Researcher: The target is a flavodoxin domain-containing protein from Litoribacter: MQPLILYHTKYGSSKLYAEWLREDLGRGEIRDLRGFDATGLRDFGQIVIVSSIYIGKVGAMDFMVHHWGELLEKQTYLLVVGSAEPGSEESKQAYMLIPREIREGLNGYYKLPGKIDFQKLSFIHKLMLWFKGIRRSEDKMDRAALQPVIQDLIRA

The starting minibinder is: SLEDISDDELQDLFDDYLPKAKEDEENFDDDDRELFKAFKKVFLSIKKKYSPEEIRKNPKEIKKIIYDAMKGKL

Predicted starting complex, target first:
């Protein structure tokens, strides 16, 4: 089964995870969610959404809400990329902001660590990270974190 | 954590970073503007209630107020 891998990213981390997923899965079509024509969803039975999270909000959420009727009929997976640790209070709050019908209808939900490149951040994002104790570029991207996603896609 | 912010850094935040962020505001996207609005509201509230000297003398208390107010945005 050929998955559609849709990424939504501000700084590039979600795109890199999408590329790694396709390489390691050995199949799939990658598209940028920005400018994606949603009529293309009908060509796929598996949808993998790889989305960055900003200020507690999943970047792809408006798309998912708007198209949920069609996405619910498919095998839909959400990978959220950000700096918060899995299981942290911040991560739990972000998960609970996802509408209940989406949380309950997803075939999988995964939290992936991201990358921070200080040269690319707006001043206000740098200030936010400063309060979190993050003062420099960090690359915590973890390709191996995709293994559970790959296993779930293979079993489907 | 709150203890990662030195007393000098906290004072620089009030004296320096808000004016610099305002100068950069026209380059912000919508998410940046939302985050900046939240920070600005918290900083102005602190400046109304506390003198610069009180901020310097109570850095852990001020840091906690900012963190608590920004918790949903961090």
């Amino acid at each position: 089964m050929q998955p559609l891998i849709l990424y939504h990213t501000k700084y590039g981390s979600s795109k890199l995870y999408a590329e790694w997923l396709r390489e390691d899965l050995g199949r799939g079509e990658i598209r940028d969610l920005r400018g994606f024509d949603a009529t293309g969803l009908r060509d796929f039975g598996q949808i993998v959404i790889v989305s960055s999270i900003y200020i507690g909000k999943v970047g792809a959420m408006d798309f998912m809400v708007h198209h949920w009727g069609e996405l619910l009929e498919k095998q839909t997976y959400l990978l959220v990329v950000g700096s918060a640790e899995p299981g942290s209070e911040e991560s739990k709050q972000a998960y609970m902001l996802i509408p209940r019908e989406i949380r309950e209808g997803l075939n999988g939900y995964y939290k992936l660590p991201g990358k921070i490149d200080f040269q690319k951040l707006s001043f206000i994002h740098k200030l936010m990270l400063w309060f979190k104790g993050i003062r420099r570029s960090e690359d915590k991207m973890d390709r191996a974190a995709l293994q559970p996603v790959i296993q779930d896609l293979i079993r489907a | 954590s709150l203890e990662d912010i030195s007393d000098d850094e906290l004072q620089d935040l009030f004296d320096d970073y808000l004016p610099k962020a305002k100068e950069d505001e026209e380059n912000f996207d919508d998410d940046d503007r939302e985050l900046f609005k939240a920070f600005k509201k918290v900083f102005l509230s602190i400046k109304k209630k506390y003198s610069p000297e009180e901020i310097r003398k109570n850095p852990k208390e001020i840091k906690k107020i900012i963190y608590d107010a920004m918790k949903g945005k961090l």

Where do they meet?

Modeller: Along a target helix bearing Phe123, Ile124, Leu127, Met128, Trp130 and Phe131, flanked by loops carrying Lys10, Ile55, Lys57 and Arg135. All structures and outcomes here are computed, not measured. Edited residues are always the binder's, and the partners they touch are the target's.

Researcher: The first round is Ser1 to Leu, Asp31 to Trp, Phe36 to Val and Phe39 to Met. Ser1 and Asp31 graze the target, both phenylalanines touch Ile124, and Phe39 also meets Leu127, Met128 and Phe131. Better or worse?

Modeller: Far worse, by prediction, with no reliable pose. Losing both rings may hollow out the hydrophobic contact.

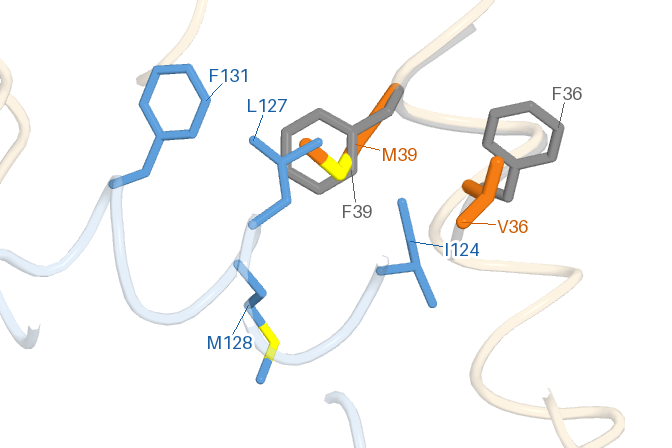
Phe39 to Met and Phe36 to Val, overlaid on the earlier pose by Ile124, Leu127, Met128 and Phe131, with old side chains gray, new ones orange and target residues blue. Throughout, dashed lines are the polar contacts of just the one model drawn; the text goes by what most predictions agree on, which may be fewer bonds.

Researcher: Next come Asp4 to Thr, Tyr17 to Asp, Asp31 to Gly and Leu35 to Phe. Asp4 has a backbone hydrogen bond with Arg135, Tyr17 covers Phe123 and Leu127, and Leu35 meets Ile55, Ile124 and Met128. Stickier?

Modeller: No, predicted to be much less sticky, and the placement is uncertain. Putting a charge against hydrophobic residues at 17 is one suspect.

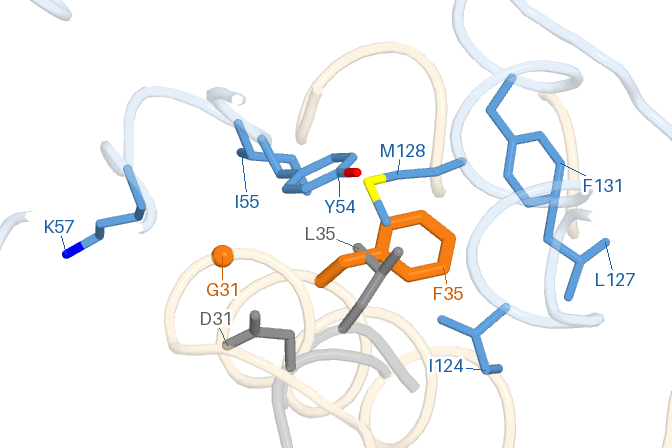
Leu35 to Phe and Asp31 to Gly near Tyr54, Ile55, Ile124 and Met128.

Researcher: Take Leu10 to Ile and Phe39 to Ser. Leu10 brushes Trp130, while Phe39 lies against the target helix. True or false: this binds less tightly than the best design so far?

Modeller: True, far less in the prediction, without a convincing pose. Small, polar serine probably cannot fill the ring's space.

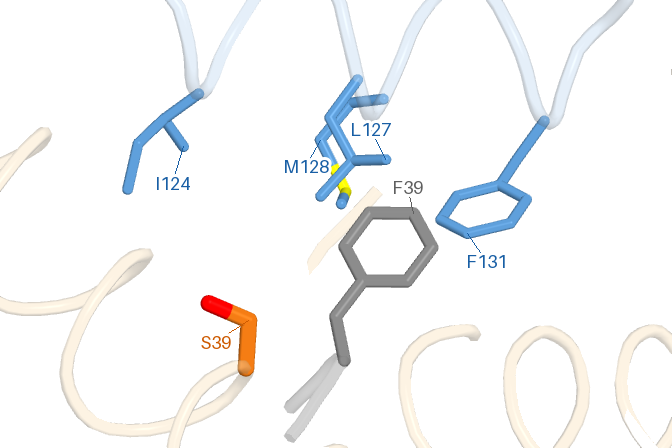
Phe39 to Ser beside Ile124, Leu127, Met128 and Phe131.

Researcher: Now Glu9 to Gln, Glu34 to Asp, Gly72 to Thr and Lys73 to Arg. Glu9 touches Trp130 and pairs with Arg135, Glu34 touches Ile55 and pairs with Lys57, and the others skim Ile55. Weaker or stronger?

Modeller: Much weaker, most likely, with no settled pose. Neutralizing one acid and shortening the other could undo both salt bridges.

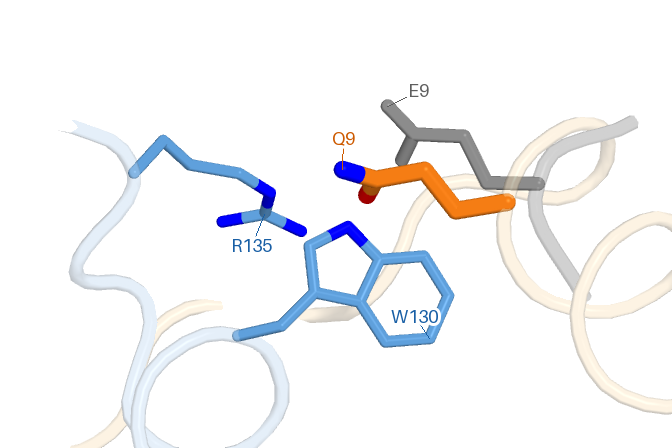
Glu9 to Gln, overlaid on the earlier pose by Trp130 and Arg135.

Researcher: Give me a call on Lys20 to Asn, Asp24 to Glu and Leu74 to Phe. Lys20 rests on Phe123, Asp24 grazes it, and Leu74 meets Met128 and Lys132. Keep, cut or indifferent?

Modeller: Cut; predicted binding falls sharply and the pose is unreliable. Asparagine may be a poor substitute for lysine's long carbon chain against the ring.

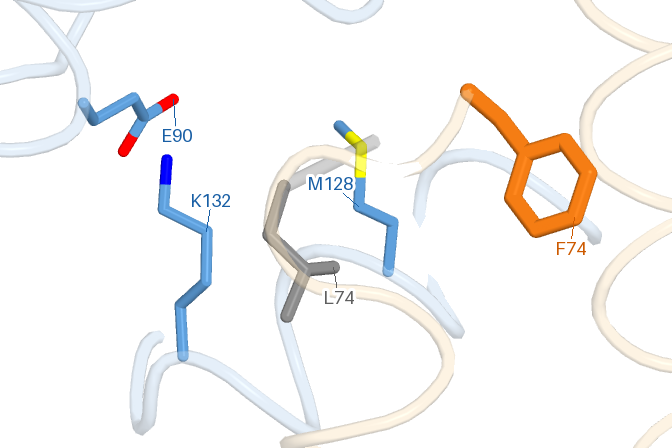
Leu74 to Phe, overlaid on the earlier pose by Glu90, Met128 and Lys132.

Researcher: Consider Ser1 to Tyr, Glu9 to Ala, Asp32 to Gln and Leu74 to Asn. Asp32 pairs with Lys10, hydrogen-bonds to Ser122 and touches Ile124. Where does this variant stand?

Modeller: Far behind in the prediction, with no dependable placement. Removing two salt-bridging acids and a hydrophobic leucine could each contribute.

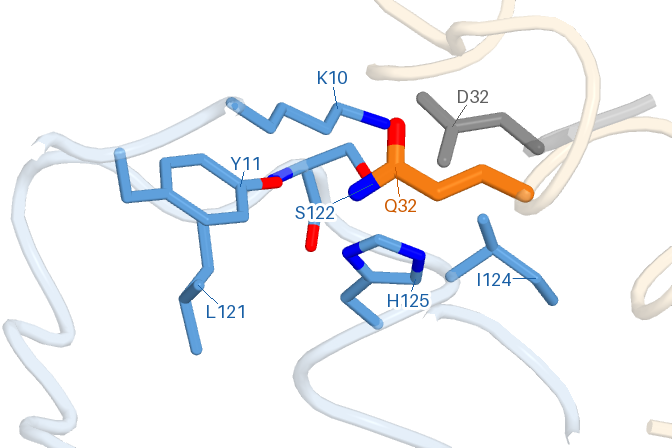
Asp32 to Gln, overlaid on the earlier pose by Lys10, Ser122 and Ile124.

Researcher: What about Lys73 to Phe and Leu74 to Phe? Lys73 only skims Ile55 and Met128, and Leu74 meets Met128 and Lys132. Better or worse?

Modeller: Predicted to be better, so both edits carry forward. Phe73 settles against Ile55, and Phe74 adds Phe131 to its partners. The rings plausibly cover more hydrophobic surface, though neither is tested alone.

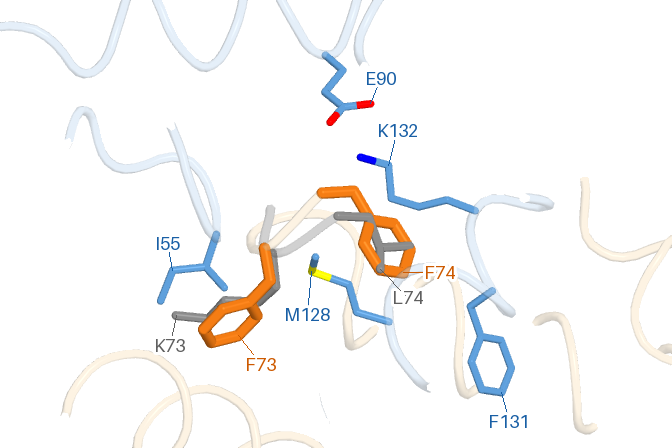
Leu74 to Phe and Lys73 to Phe beside Ile55, Met128, Phe131 and Lys132.

Researcher: Next are Ser1 to Gly, Asp4 to Glu, Lys20 to Asn and Phe28 to Trp. Ser1 grazes Gly133, Asp4 bonds with Arg135, Lys20 rests on Phe123, and Phe28 touches Ser122 and Ile124. Stickier?

Modeller: No, expected to be far less sticky, with the pose in doubt. Asn20 recurs, and tryptophan might crowd position 28.

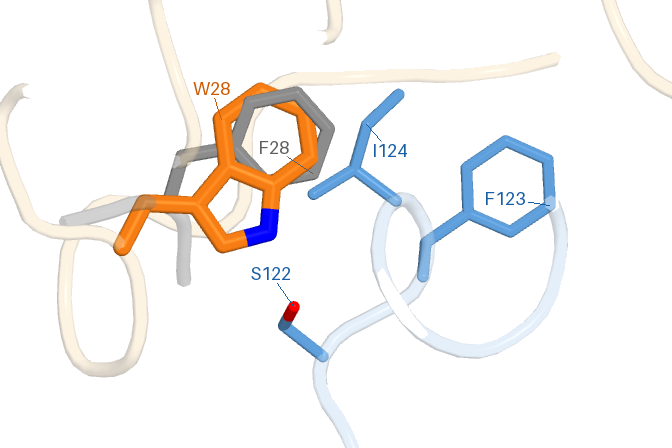
Phe28 to Trp beside Ser122, Phe123 and Ile124.

Researcher: Take Asp31 to Tyr, Ile66 to Arg, Phe73 to Val and Phe74 to Val. Asp31 now touches Tyr54 and Ile55 and pairs with Lys57, Ile66 meets Phe131, and the rings sit as described. True or false: this binds less tightly?

Modeller: True, predicted binding is far weaker. Tyr31 loses the salt bridge, Val73 has no stable contact, Val74 loses Phe131, and Arg66 brings charge beside that ring. Valine seems too short here.

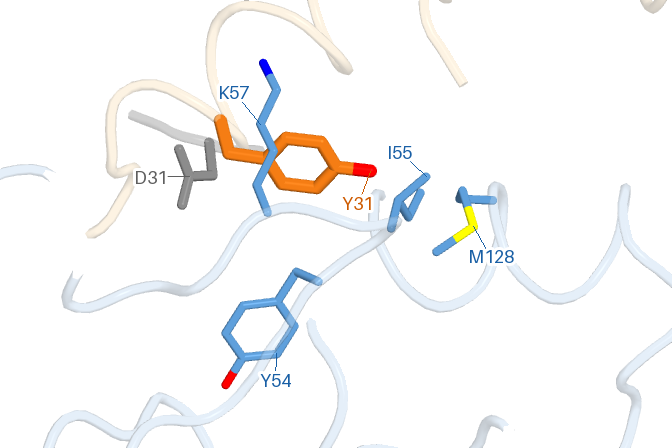
Asp31 to Tyr beside Tyr54, Ile55, Lys57 and Met128.

Researcher: Now Ser1 to Gly and Asp4 to Glu, with Leu13 to Ile and Tyr17 to Phe. Leu13 touches Leu127, Trp130 and Phe131, and Tyr17 covers Phe123 and Leu127. Weaker or stronger?

Modeller: Stronger, most likely, and all four carry forward. Phe17 also reaches Ile124, Ile13 loses Phe131, and Glu4 keeps the backbone bond. Shedding the hydroxyl may suit this nonpolar patch. The result also points toward Asn20 or Trp28 as the trouble in round eight.

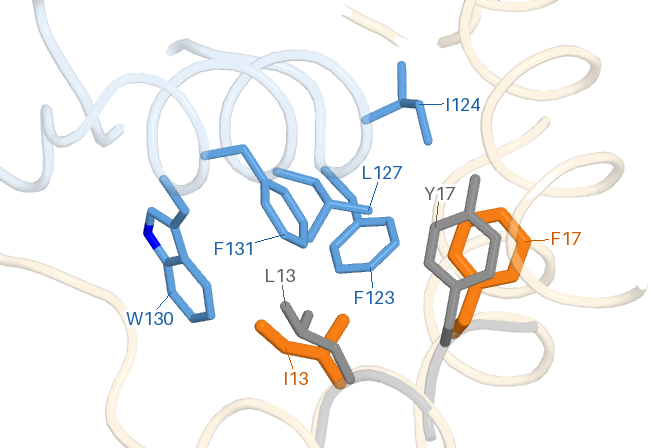
Leu13 to Ile and Tyr17 to Phe against Phe123, Ile124, Leu127, Trp130 and Phe131.

Researcher: Your call on Glu3 to Asp, Lys20 to Asn, Glu26 to Lys and Phe36 to Tyr? Glu3 touches Arg135, Lys20 touches Phe123, Phe36 touches Ile124, and Glu26 has no regular partner.

Modeller: Cut; modelled binding worsens greatly. Asp3 loses Arg135 and binder Glu34 loses Ile55, while Asn20 and Tyr36 keep their partners. These modest shifts don't explain so large a drop.

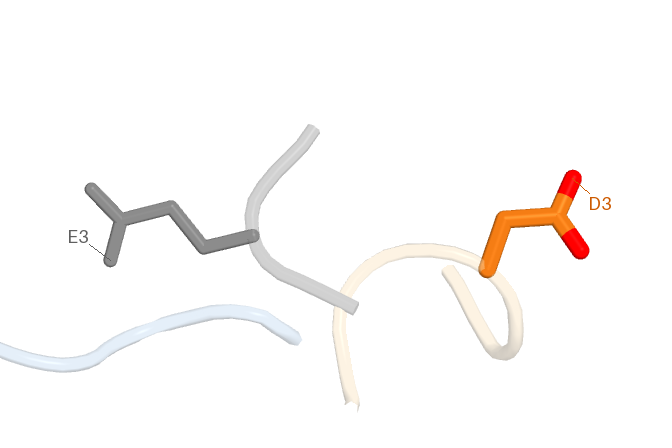
Glu3 to Asp, with the old binder laid onto the new pose and no target residue close enough to draw.

Researcher: Consider Arg33 to Phe, Tyr67 to His and Gly72 to Pro. Arg33 has no regular partner, Tyr67 brushes Phe131, and Gly72 brushes Ile55. Where does this stand against the best design so far?

Modeller: Ahead in the prediction, so all three stay. Their own contacts hardly change, but binder Phe74 gains a backbone hydrogen bond with Lys132. Proline might steady the tail, though the contacts don't establish that.

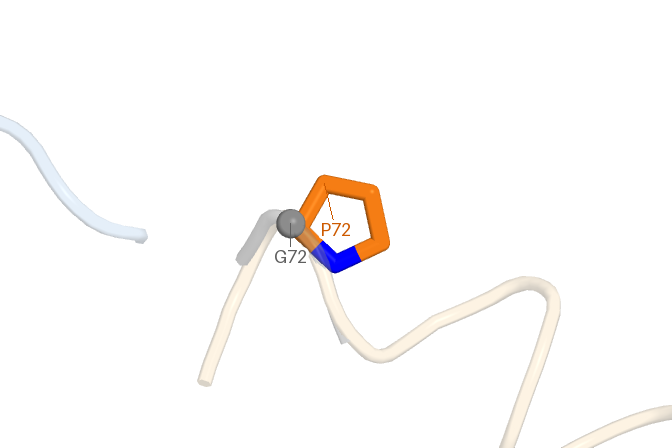
Gly72 to Pro, with no target residue close enough to draw.

Researcher: Next come Glu3 to His, Glu34 to Lys, Phe36 to Trp and Phe39 to Val. Glu3 bonds to Gly133 backbone to backbone and touches Arg135, Glu34 pairs with Lys57, and both rings lie against the target helix. Better or worse?

Modeller: Far worse, the prediction says. His3 only grazes Gly133, and Lys34 loses contact, perhaps repelled by Lys57. Trp36 keeps Ile124, but Val39 reaches nothing beyond that residue and looks too small.

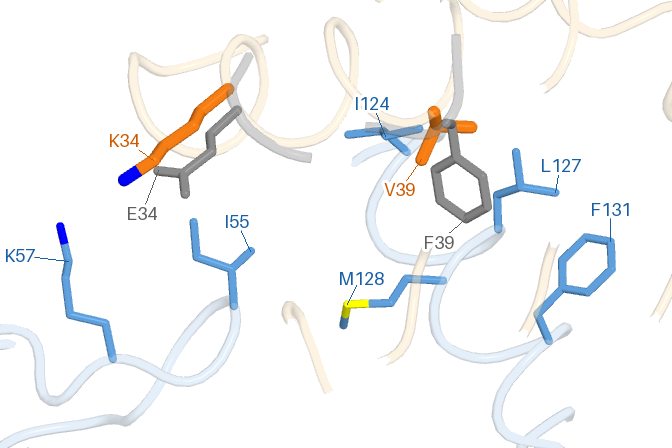
Phe39 to Val and Glu34 to Lys near Ile55, Lys57, Ile124, Leu127, Met128 and Phe131.

Researcher: Do Lys20 to Asn, Glu34 to Asp and Phe73 to Tyr make it stickier? Lys20 rests on Phe123, the other two touch Ile55, and Glu34 also pairs with Lys57.

Modeller: No, predicted to be much less sticky, with no trustworthy pose. Asn20 and Asp34 both recur from earlier setbacks, so side-chain length may matter.

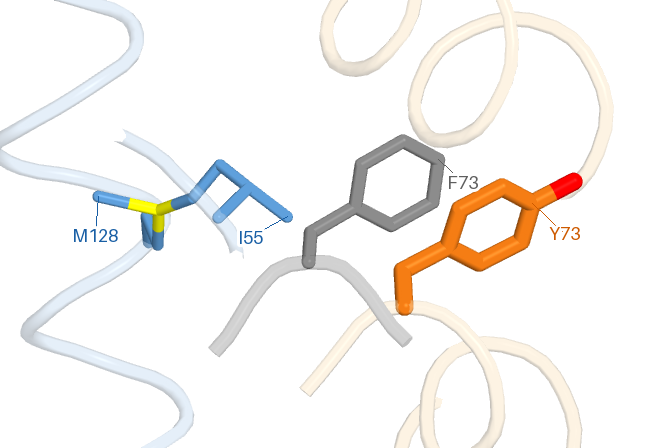
Phe73 to Tyr beside Ile55 and Met128.

Researcher: Take Ile13 to Lys, His67 to Tyr, Pro72 to Gly and Phe73 to Tyr. Ile13 now touches Leu127, Trp130 and Phe131, His67 brushes Phe131, Pro72 brushes Ile55, and Phe73 rests on it. True or false: this binds less tightly?

Modeller: True, far less as modelled. Tyr73 keeps Ile55, while Lys13 loses Phe131 and puts a charge beside Leu127 and Trp130, which is probably costly. Undoing two edits from round twelve may contribute.

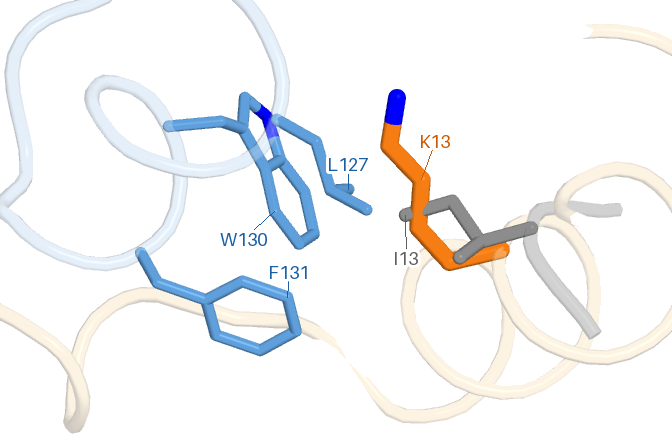
Ile13 to Lys beside Leu127, Trp130 and Phe131.

Researcher: Now Glu3 to Gln, Glu9 to Lys, Phe39 to Leu and Phe74 to Trp. Both glutamates contact Arg135, and both rings meet Met128 and Phe131. Weaker or stronger?

Modeller: Weaker, most likely. Lys9 loses the salt bridge, Leu39 loses Met128, and Gln3 and Trp74 lose their backbone bonds, although Trp74 reaches Glu90. Leucine's nonpolar bulk may partly replace the ring, softening the drop.

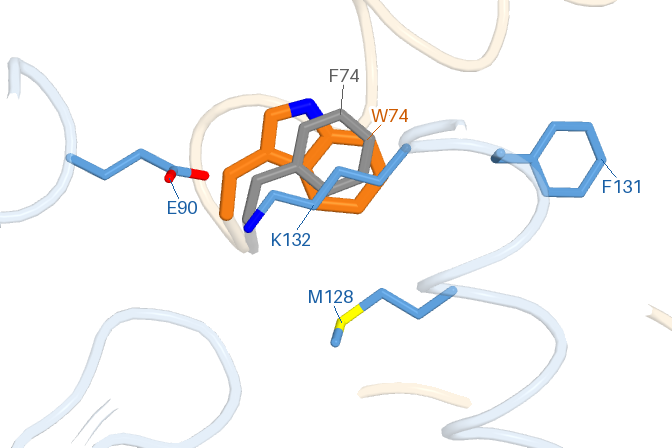
Phe74 to Trp beside Glu90, Met128, Phe131 and Lys132.

Researcher: Which design is best overall?

Modeller: The one from round twelve, which includes the edits from rounds seven and ten. Its modelled interface is confident, and it is predicted to bind far better than the start: GLEEISDDELQDIFDDFLPKAKEDEENFDDDDFELFKAFKKVFLSIKKKYSPEEIRKNPKEIKKIIHDAMKPFF

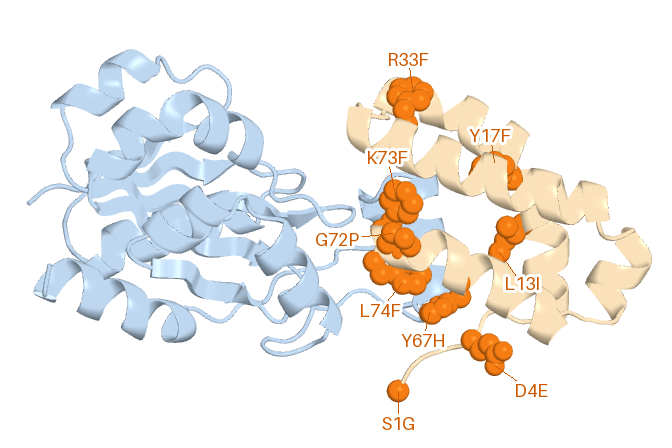
The final complex, with the target pale blue, the binder pale orange and side chains changed from the start as orange spheres.

Researcher: What does this target want from a binder?

Modeller: The predictions favor hydrophobic cover for its helix: binder Phe39 at the center, supported by Ile13, Phe17, Phe28, Leu35, Phe36 and Ile66. In the tail, they favor Phe73 against target Ile55 and Phe74 against Met128 and Phe131. Around the rim, they favor acids facing the target's positive charges: Glu9 with Arg135, Asp29 and Asp32 with Lys10, and Asp31 and Glu34 with Lys57.

They disfavor shrinking Phe39, putting charges at 13, 17 or 66, removing those acids, shortening Glu34, and replacing Lys20 with asparagine. Since the edits always come in groups, each single-position preference remains an inference.